# Reading the interface of a nanobody designed against a Uma2 family endonuclease

The target is a Uma2 family endonuclease from Methylococcaceae, and the sequence used may be just one domain of the protein. The binding site combined a helix near its N-terminus with a strand and a short helical stretch near its C-terminus, plus the neighboring loops. All structures and outcomes here were computed, and none rests on a binding measurement.

Target sequence: MRLTHFLSALVFGKAIVSVQNPLQLGDLSEPEPDFTLLKPNADFYCSRHPNANDVLLLIEVADSSLSFDQNQKLRLYATHNIPEYWLMNLNDPCVEIYRQPHGDCYGEKTALRVGDSITLSQLDQITINIADIL

Starting binder, a 119-residue nanobody (VHH): QVQLVESGGGLVQAGGSLRLSCAASGSLSSFSAAGWYRQAPGKQRELVAAIFRSGTTNYADSVKGRFTISRDNAKNTVYLQMNSLKPGDTAVYYCNLFKLGRYFDIDYWGQGTQVTVSS

Structure prediction before any mutation:
Amino acid sequence: MRLTHFLSALVFGKAIVSVQNPLQLGDLSEPEPDFTLLKPNADFYCSRHPNANDVLLLIEVADSSLSFDQNQKLRLYATHNIPEYWLMNLNDPCVEIYRQPHGDCYGEKTALRVGDSITLSQLDQITINIADIL
Amino acid sequence: QVQLVESGGGLVQAGGSLRLSCAASGSLSSFSAAGWYRQAPGKQRELVAAIFRSGTTNYADSVKGRFTISRDNAKNTVYLQMNSLKPGDTAVYYCNLFKLGRYFDIDYWGQGTQVTVSS
């Protein structure tokens, strides 16, 4: 899968990269995000699924930001206070960055494109050029 | 295709220093990241240090404060300055360059250079 090597090298020792694995959000939801950066954990979440408090960054890859499915995911992640959510749109190539969850929405949204960079909110020593992930 | 040639390895006493160099046959600036990995006998290859086009660096905990990765895009060369070397740093060190391909990550690796730290 694309990005696996990039993310693994980027956050080694600082976060655990989870790829399409279950994330427990409350009692009723267990999505499988395309990528999740999780807080370090000694057994790498072998004994339990990660939950919302373990998440540093959640990334979904999609071909459209306007789908019903993507709107449901955004509300789900905001409701469970996922601190930083990225929706990567490969067709209109951009990364939508959502921060400051409040209720079922995010208070901050920025769309970044090739030529832009971003520093992660939960890992503030890590800066990514958008050209390197699109 | 890009060729990577490592140099600067050798035998050194504990507490000493070495600087590894990795000369690339192509432009470093076209890659998303460069890194140094190492493999000791009987162990899996592990990340030592990485440097990203954004300027972000990452280091294995065992080398933080002792090793410094850097690059020189004009010379197409990646460096690893290794200070305060310990016997546990003994390994073959490999240079890596990578970027996204259309369907998968694209990696280039050097042949490796031996570093041996004697007590």
């Amino acid at each position: 899968m694309r990005l696996t090597h990039f993310l693994s090298a980027l956050v080694f020792g600082k976060a655990i990269v989870s790829v399409q694995n279950p994330l427990q959000l409350g009692d009723l939801s267990e999505p499988e995000p395309d990528f999740t950066l999780l807080k370090p954990n000694a057994d790498f979440y072998c004994s339990r699924h990660p939950n919302a408090n373990d998440v540093l960054l959640l990334i979904e890859v999609a071909d459209s930001s306007l789908s019903f499915d993507q709107n449901q995911k955004l509300r789900l992640y905001a409701t469970h206070n996922i601190p930083e959510y990225w929706l990567m749109n490969l067709n209109d190539p951009c990364v939508e960055i959502y921060r400051q969850p409040h209720g079922d929405c995010y208070g901050e949204k920025t769309a970044l494109r090739v030529g832009d960079s971003i520093t992660l909110s939960q890992l503030d020593q890590i800066t990514i050029n958008i050209a390197d992930i699109l | 295709q890009v060729q990577l040639v490592e140099s600067g390895g050798g035998l050194v006493q504990a507490g000493g220093s070495l600087r590894l160099s990795c000369a690339a046959s192509g432009s470093l600036s076209s890659f998303s990241a460069a890194g140094w990995y190492r493999q000791a006998p009987g162990k899996q290859r592990e990340l030592v240090a990485a440097i990203f086009r954004s300027g972000t660096t990452n280091y294995a905990d065992s080398v933080k404060g002792r090793f410094t990765i850097s690059r020189d895009n004009a010379k197409n060369t990646v460096y690893l300055q290794m200070n305060s070397l310990k016997p546990g740093d003994t390994a073959v060190y490999y240079c890596n360059l990578f970027k996204l391909g259309r369907y998968f990550d694209i990696d280039y690796w050097g042949q490796g250079t031996q570093v041996t730290v004697s007590s």

Numbering runs sequentially along each chain, with no antibody numbering scheme. In the starting model, the binder's CDR2 lay across the target's F6, A9 and L10 and reached the strand at T127. CDR1 met the target's F6 and D132, while CDR3 covered R2, L3, H5, F6 and I133. The binder's framework residues Y37 and L47 also took part.

Each trial made one swap in the working design, meaning the best design up to that point. A swap was carried forward only if it improved the prediction.

## 1. G101->P

Carrying G101->P, the binder was predicted to be much weaker than the working design, and the swap was dropped. G101, in CDR3, had made a backbone hydrogen bond to the target's R2. The proline variant gave no reliable bound structure, so its contacts could not be read. Glycine allows backbone angles that proline forbids, and proline also lacks a backbone NH. Either difference could have disturbed this part of the loop.

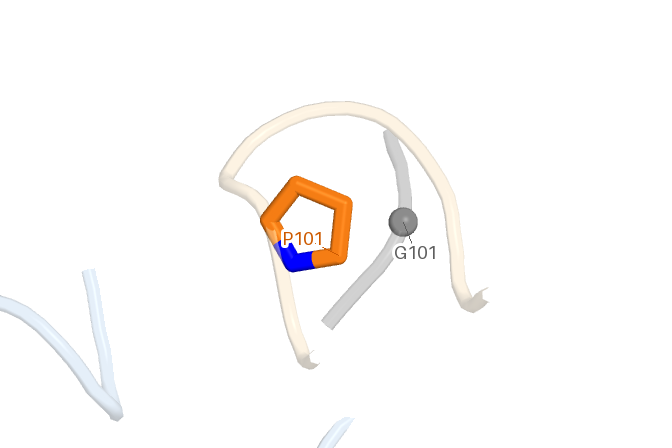
G101->P laid onto the earlier design's pose, with the old side chain gray and the new one orange; target residues are blue in the close-ups, but none is near enough to be drawn here. Each close-up shows one of several predicted models, with close polar atoms joined by dashes; the discussion ignores those that don't recur across predictions.

## 2. F52->M

The computed verdict on F52->M was that binding worsened sharply, so F52 stayed. This CDR2 phenylalanine had rested against F6, A9 and L10, a nonpolar face of the target's helix. With methionine, no dependable placement of the binder emerged. Methionine is hydrophobic too, but it is flexible and has no flat ring, which suggested that this patch needed a particular shape as well as a greasy side chain.

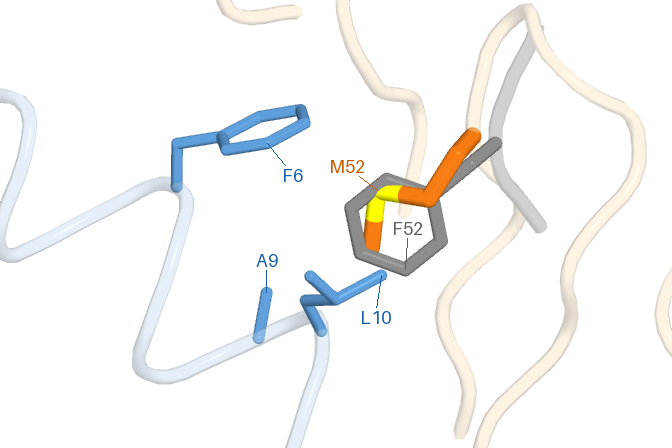
F52->M, shown with the target's F6, A9 and L10.

## 3. L100->F

With L100->F in place, predicted binding fell steeply, and the leucine was kept. L100, in CDR3, had touched the target's R2, L3 and I133, bridging the two ends of the target chain. The variant's bound structure was too uncertain to interpret. A larger, more rigid ring may simply not have fitted where the branched leucine sat.

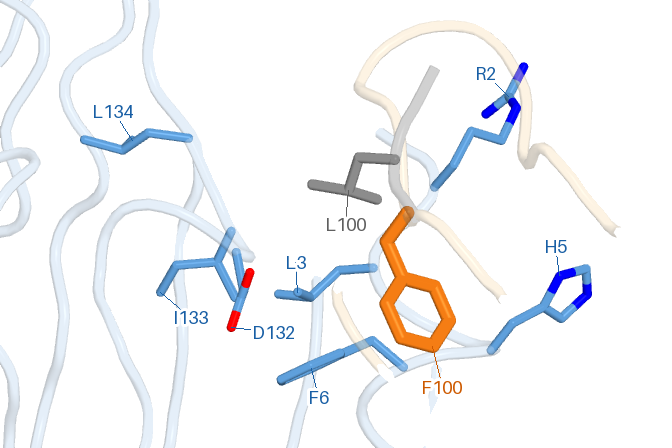
L100->F, with nearby target residues including R2, L3, F6 and I133.

## 4. F52->I

F52->I gave a binder that was likely far looser than the working design, and it was discarded. The ring's contacts with the target's F6, A9 and L10 again gave way to an unresolved binding mode. Isoleucine is shorter and branches close to the backbone, so it probably could not cover the helix face in the same way.

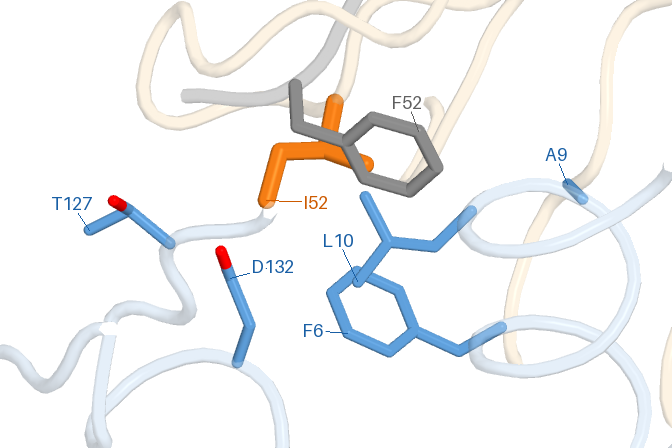
F52->I, shown with the target's F6, A9, L10, T127 and D132.

## 5. R53->S

Carrying R53->S, the binder was predicted to be stronger, and this became the working design. R53, in CDR2, had leaned on the target's D132 and formed a salt bridge with it. Serine instead hydrogen-bonded to both D132 and the target's N129. Elsewhere, the binder's D105 lost its hydrogen bond to the backbone of the target's L3.

Giving up a salt bridge can pay off, because a long, flexible arginine is costly to immobilize and to strip of water. A short hydroxyl side chain plausibly suited the N129 and D132 pair better.

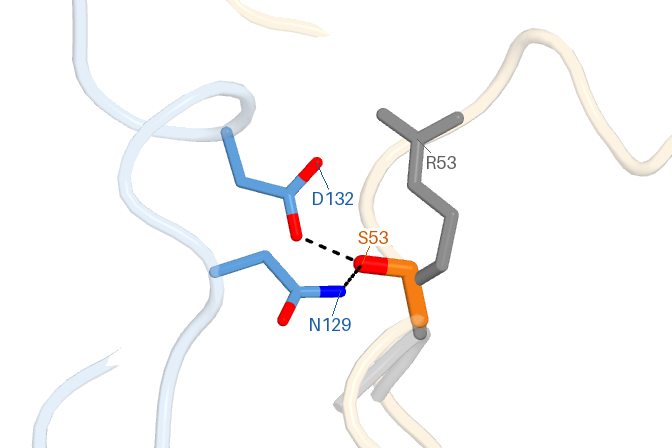
R53->S, shown with the target's N129 and D132.

## 6. S32->R

For S32->R, the modelled verdict was much worse binding, and the swap was not kept. S32, in CDR1, had sat against the target's F6 and D132 and hydrogen-bonded to the latter. Arginine stayed in contact with D132 and made a salt bridge to it, but lost touch with F6. The backbone hydrogen bond from the binder's G101 to the target's R2 also disappeared. The position seemed to need a small residue, and matching charges did not make up for the poorer fit.

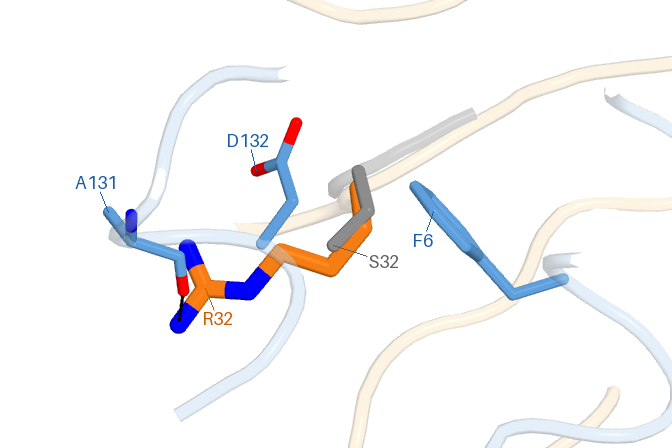
S32->R, shown with the target's F6, A131 and D132.

## 7. A33->I

With A33->I in place, predicted binding rose, and the swap joined R53->S in the working design. A33, in CDR1, had made no consistent contact with the target, whereas isoleucine reached the target's F6. The binder's N58 also gained contact with the target's F12.

There were costs: the binder's Y37 lost its hydrogen bond to the target's H5, and L100 came away from the target's L3. The likeliest reading is that filling spare room beside F6 with a nonpolar side chain outweighed those losses.

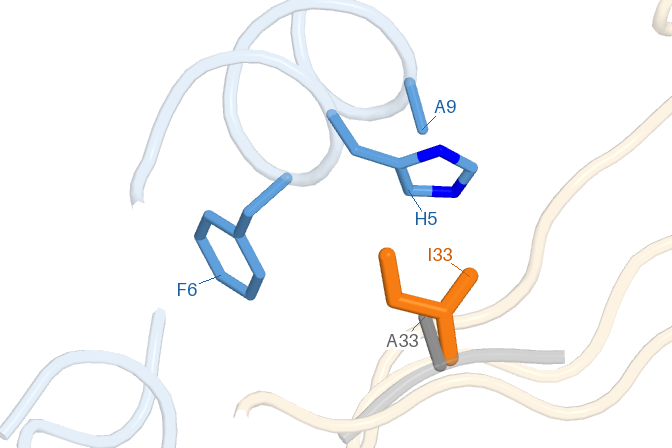
A33->I, shown with the target's H5, F6 and A9.

## 8. F52->D

The F52->D variant was expected to bind far more loosely than the working design and was set aside. Aspartate kept contact with the target's L10 but lost F6 and A9, and it put a negative charge near the target's own D132.

The binder's I33 picked up the target's A9 and L10, and its A50 picked up A9, without rescuing the design. Meanwhile, the binder's S32 lost its hydrogen bond to D132, and S54 lost contact with the target's I128. Charge repulsion probably added to the cost of removing the ring.

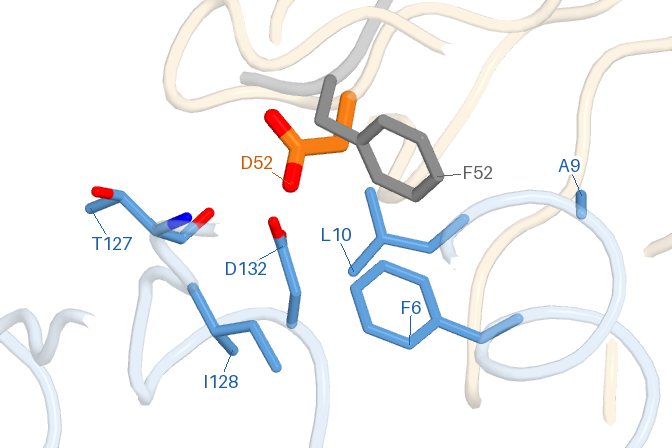
F52->D, with surrounding target residues including F6, A9, L10 and D132.

## 9. D105->H

Carrying D105->H, the binder was probably much weaker than the working design, so D105 stayed. By this stage, this CDR3 aspartate only grazed the target's R2 and H5. Histidine made no lasting target contact, although the binder's L100 regained the target's L3.

The contacts do not explain so large a drop. The negative charge may have been useful near R2 and H5, or the aspartate may have helped shape CDR3, but both ideas are conjecture.

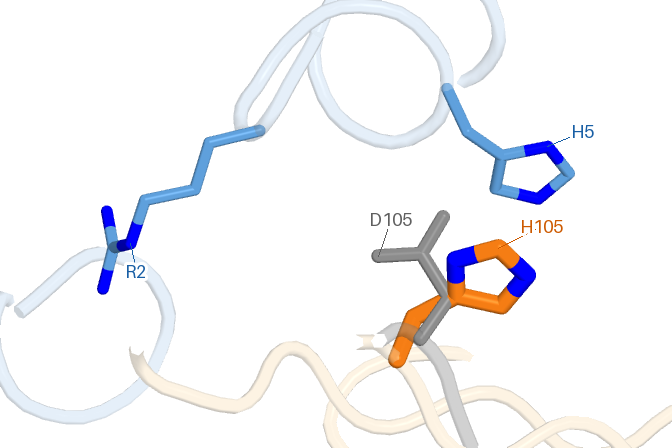
D105->H, shown with the target's R2 and H5.

## 10. F98->T

The predicted verdict on F98->T was a large loss of binding, and the swap was rejected. Both phenylalanine and threonine touched the target's H5 from this CDR3 position. The visible change was at the binder's L100, which gained the target's F6 and lost I133. The bulky ring may have both covered H5 more fully and propped the loop so that L100 could reach I133.

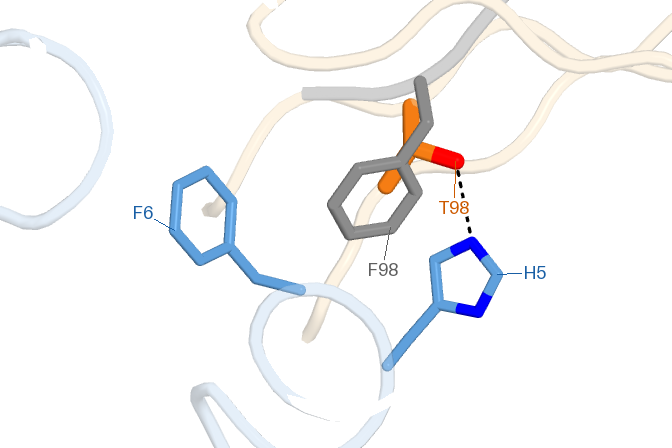
F98->T, shown with the target's H5 and F6.

## 11. T56->S

With T56->S in place, computed binding fell, though less than in the earlier losses, and T56 was retained. This CDR2 threonine had hydrogen-bonded to the backbone of the target's T127 while nestling against I126. Serine kept the hydrogen bond and lost the I126 contact. The two side chains differ by a single methyl group, so that small nonpolar contact was most likely what mattered.

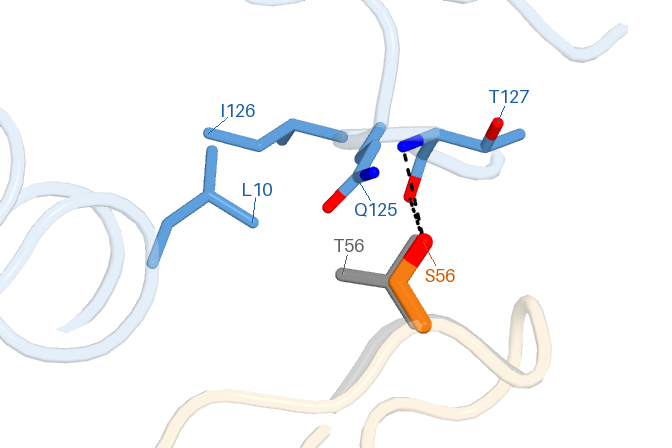
T56->S, shown with the target's L10, Q125, I126 and T127.

## 12. F52->P

F52->P left the binder likely far looser than the working design, and it went no further. Where phenylalanine had covered the target's F6, A9 and L10, proline gave no trustworthy complex to inspect. It has little reach and restricts the backbone, so it may have distorted CDR2 as well as leaving the helix face uncovered.

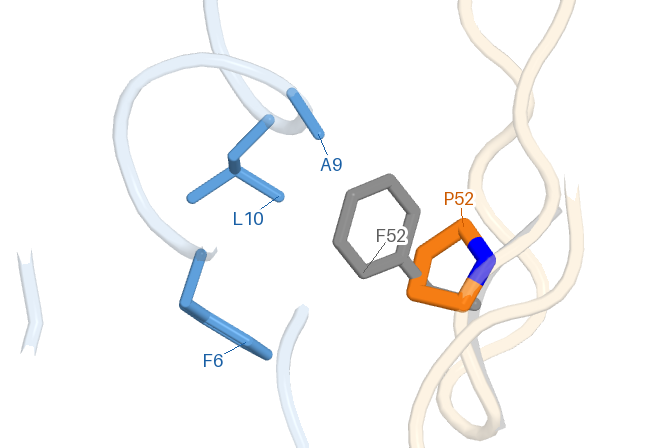
F52->P laid onto the earlier design's pose, with the target's F6, A9 and L10.

## 13. F52->Y

Carrying F52->Y, the binder was predicted to be much weaker, and phenylalanine stayed again. The variant could not be placed on the target with any certainty, even though tyrosine keeps the ring and adds only a hydroxyl. Aromatic character alone was evidently not enough. The space against the target's F6, A9 and L10 may have offered neither room nor a partner for the polar tip.

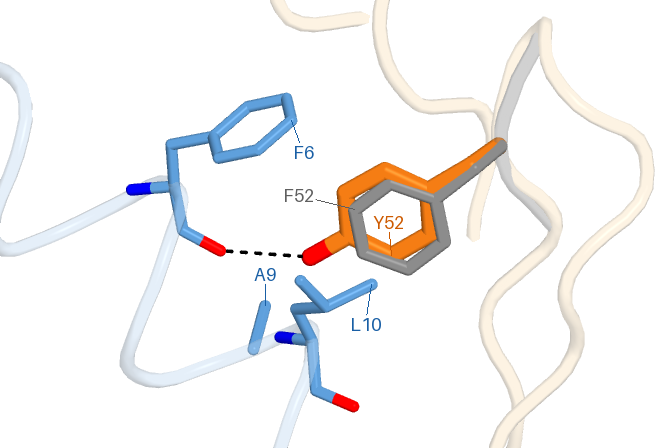
F52->Y, shown with the target's F6, A9 and L10.

## 14. F52->R

The computed verdict on F52->R was far worse binding, and the working design was unchanged. No credible bound arrangement replaced the phenylalanine's contacts with the target's F6, A9 and L10. A long, charged side chain is a poor match for such a nonpolar surface. With aspartate also having fared badly, neither sign of charge appeared to suit this position.

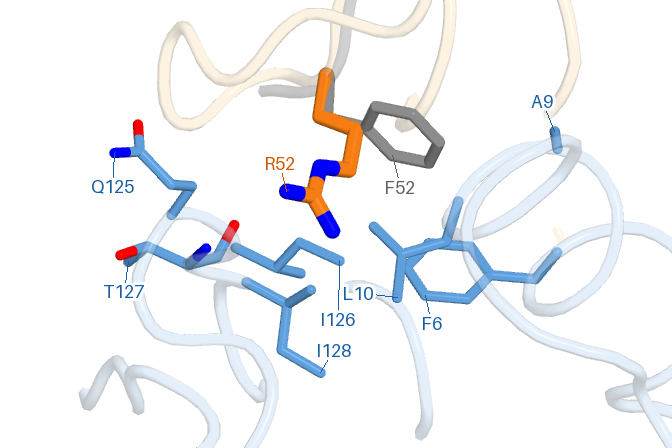
F52->R laid onto the earlier design's pose, with target residues including F6, A9, L10 and I126 to I128.

## 15. S32->L

With S32->L in place, predicted binding dropped heavily, so serine was kept. S32 had touched the target's F6 and hydrogen-bonded to D132, while the leucine variant yielded no settled binding mode. Leucine might look like a good neighbor for F6, but it is bulkier and has no side-chain donor for D132. Crowding and the missing hydroxyl could both have contributed.

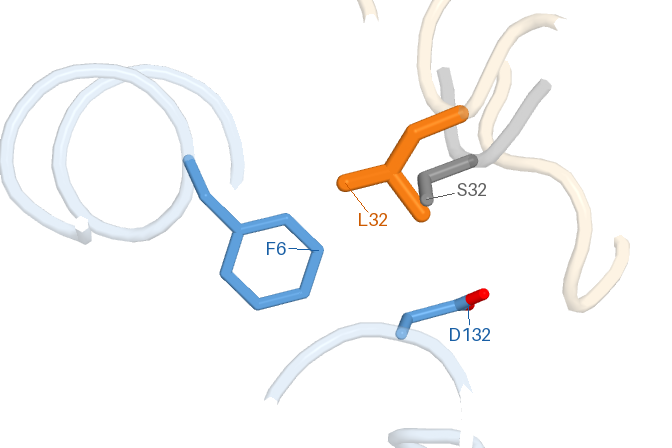
S32->L, shown with the target's F6 and D132.

## 16. S32->R

S32->R, now tried with I33 present, again gave a binder expected to be far looser than the working design, and it was dropped. In trial 6, arginine had at least formed a modelled salt bridge to the target's D132. This time the complex was too uncertain to say what replaced serine's contacts with F6 and D132. The result again fitted the idea of limited room at this position.

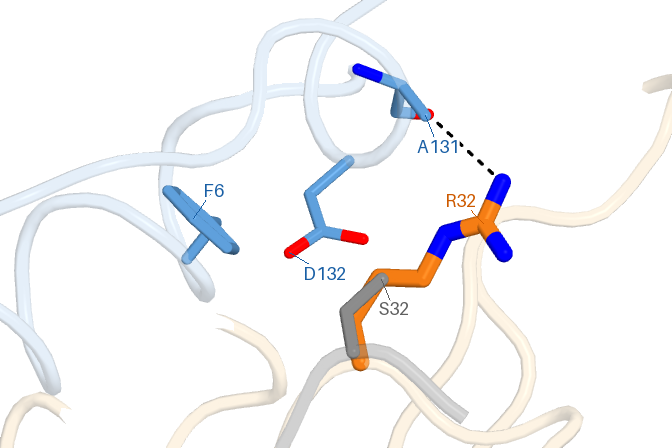
S32->R, shown with the target's F6, A131 and D132.

## The best design and what this target wants

The best design overall carried R53->S and A33->I. It was predicted to bind far better than the starting nanobody, and its interface was modelled with confidence.

Final sequence: QVQLVESGGGLVQAGGSLRLSCAASGSLSSFSIAGWYRQAPGKQRELVAAIFSSGTTNYADSVKGRFTISRDNAKNTVYLQMNSLKPGDTAVYYCNLFKLGRYFDIDYWGQGTQVTVSS

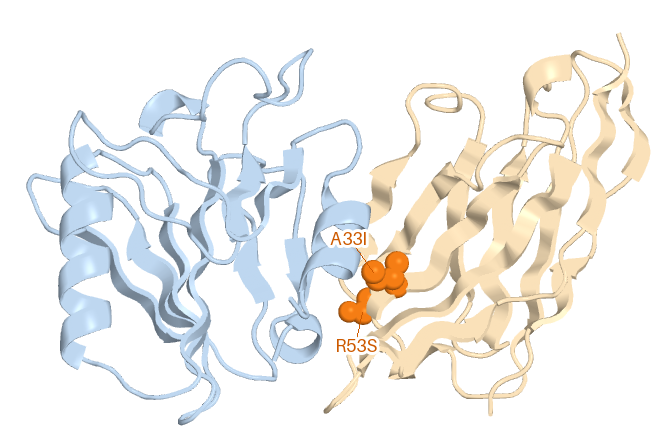
The whole final complex, with the target pale blue, the binder pale orange and the side chains that differ from the start as orange spheres.

The predictions favor close-fitting nonpolar cover on the target's helix at F6, A9 and L10. That means phenylalanine at binder position 52, where M, I, D, P, Y and R all did far worse, and isoleucine over alanine at 33. The binder's L47 and N58 extended this cover toward the target's F12, with N58 hydrogen-bonding to the backbone of A9, L10 and F12, though neither position was varied.

Around the target's N129 and D132, the predictions favor small hydrogen-bonding side chains, with serine at both 32 and 53. Along the target's I126 to I128, the binder's S54 and T56 bonded to the backbone of T127, and position 56 did better with threonine's methyl against I126.

In CDR3, they favor keeping F98 against the target's H5, L100 between R2 and I133, glycine over proline at 101, and aspartate over histidine at 105 despite its faint contacts. The things to avoid are replacing F52, adding bulk at 32 or 100, shrinking 56 or 98, and using arginine at 32 or 53 just to make a salt bridge to the target's D132.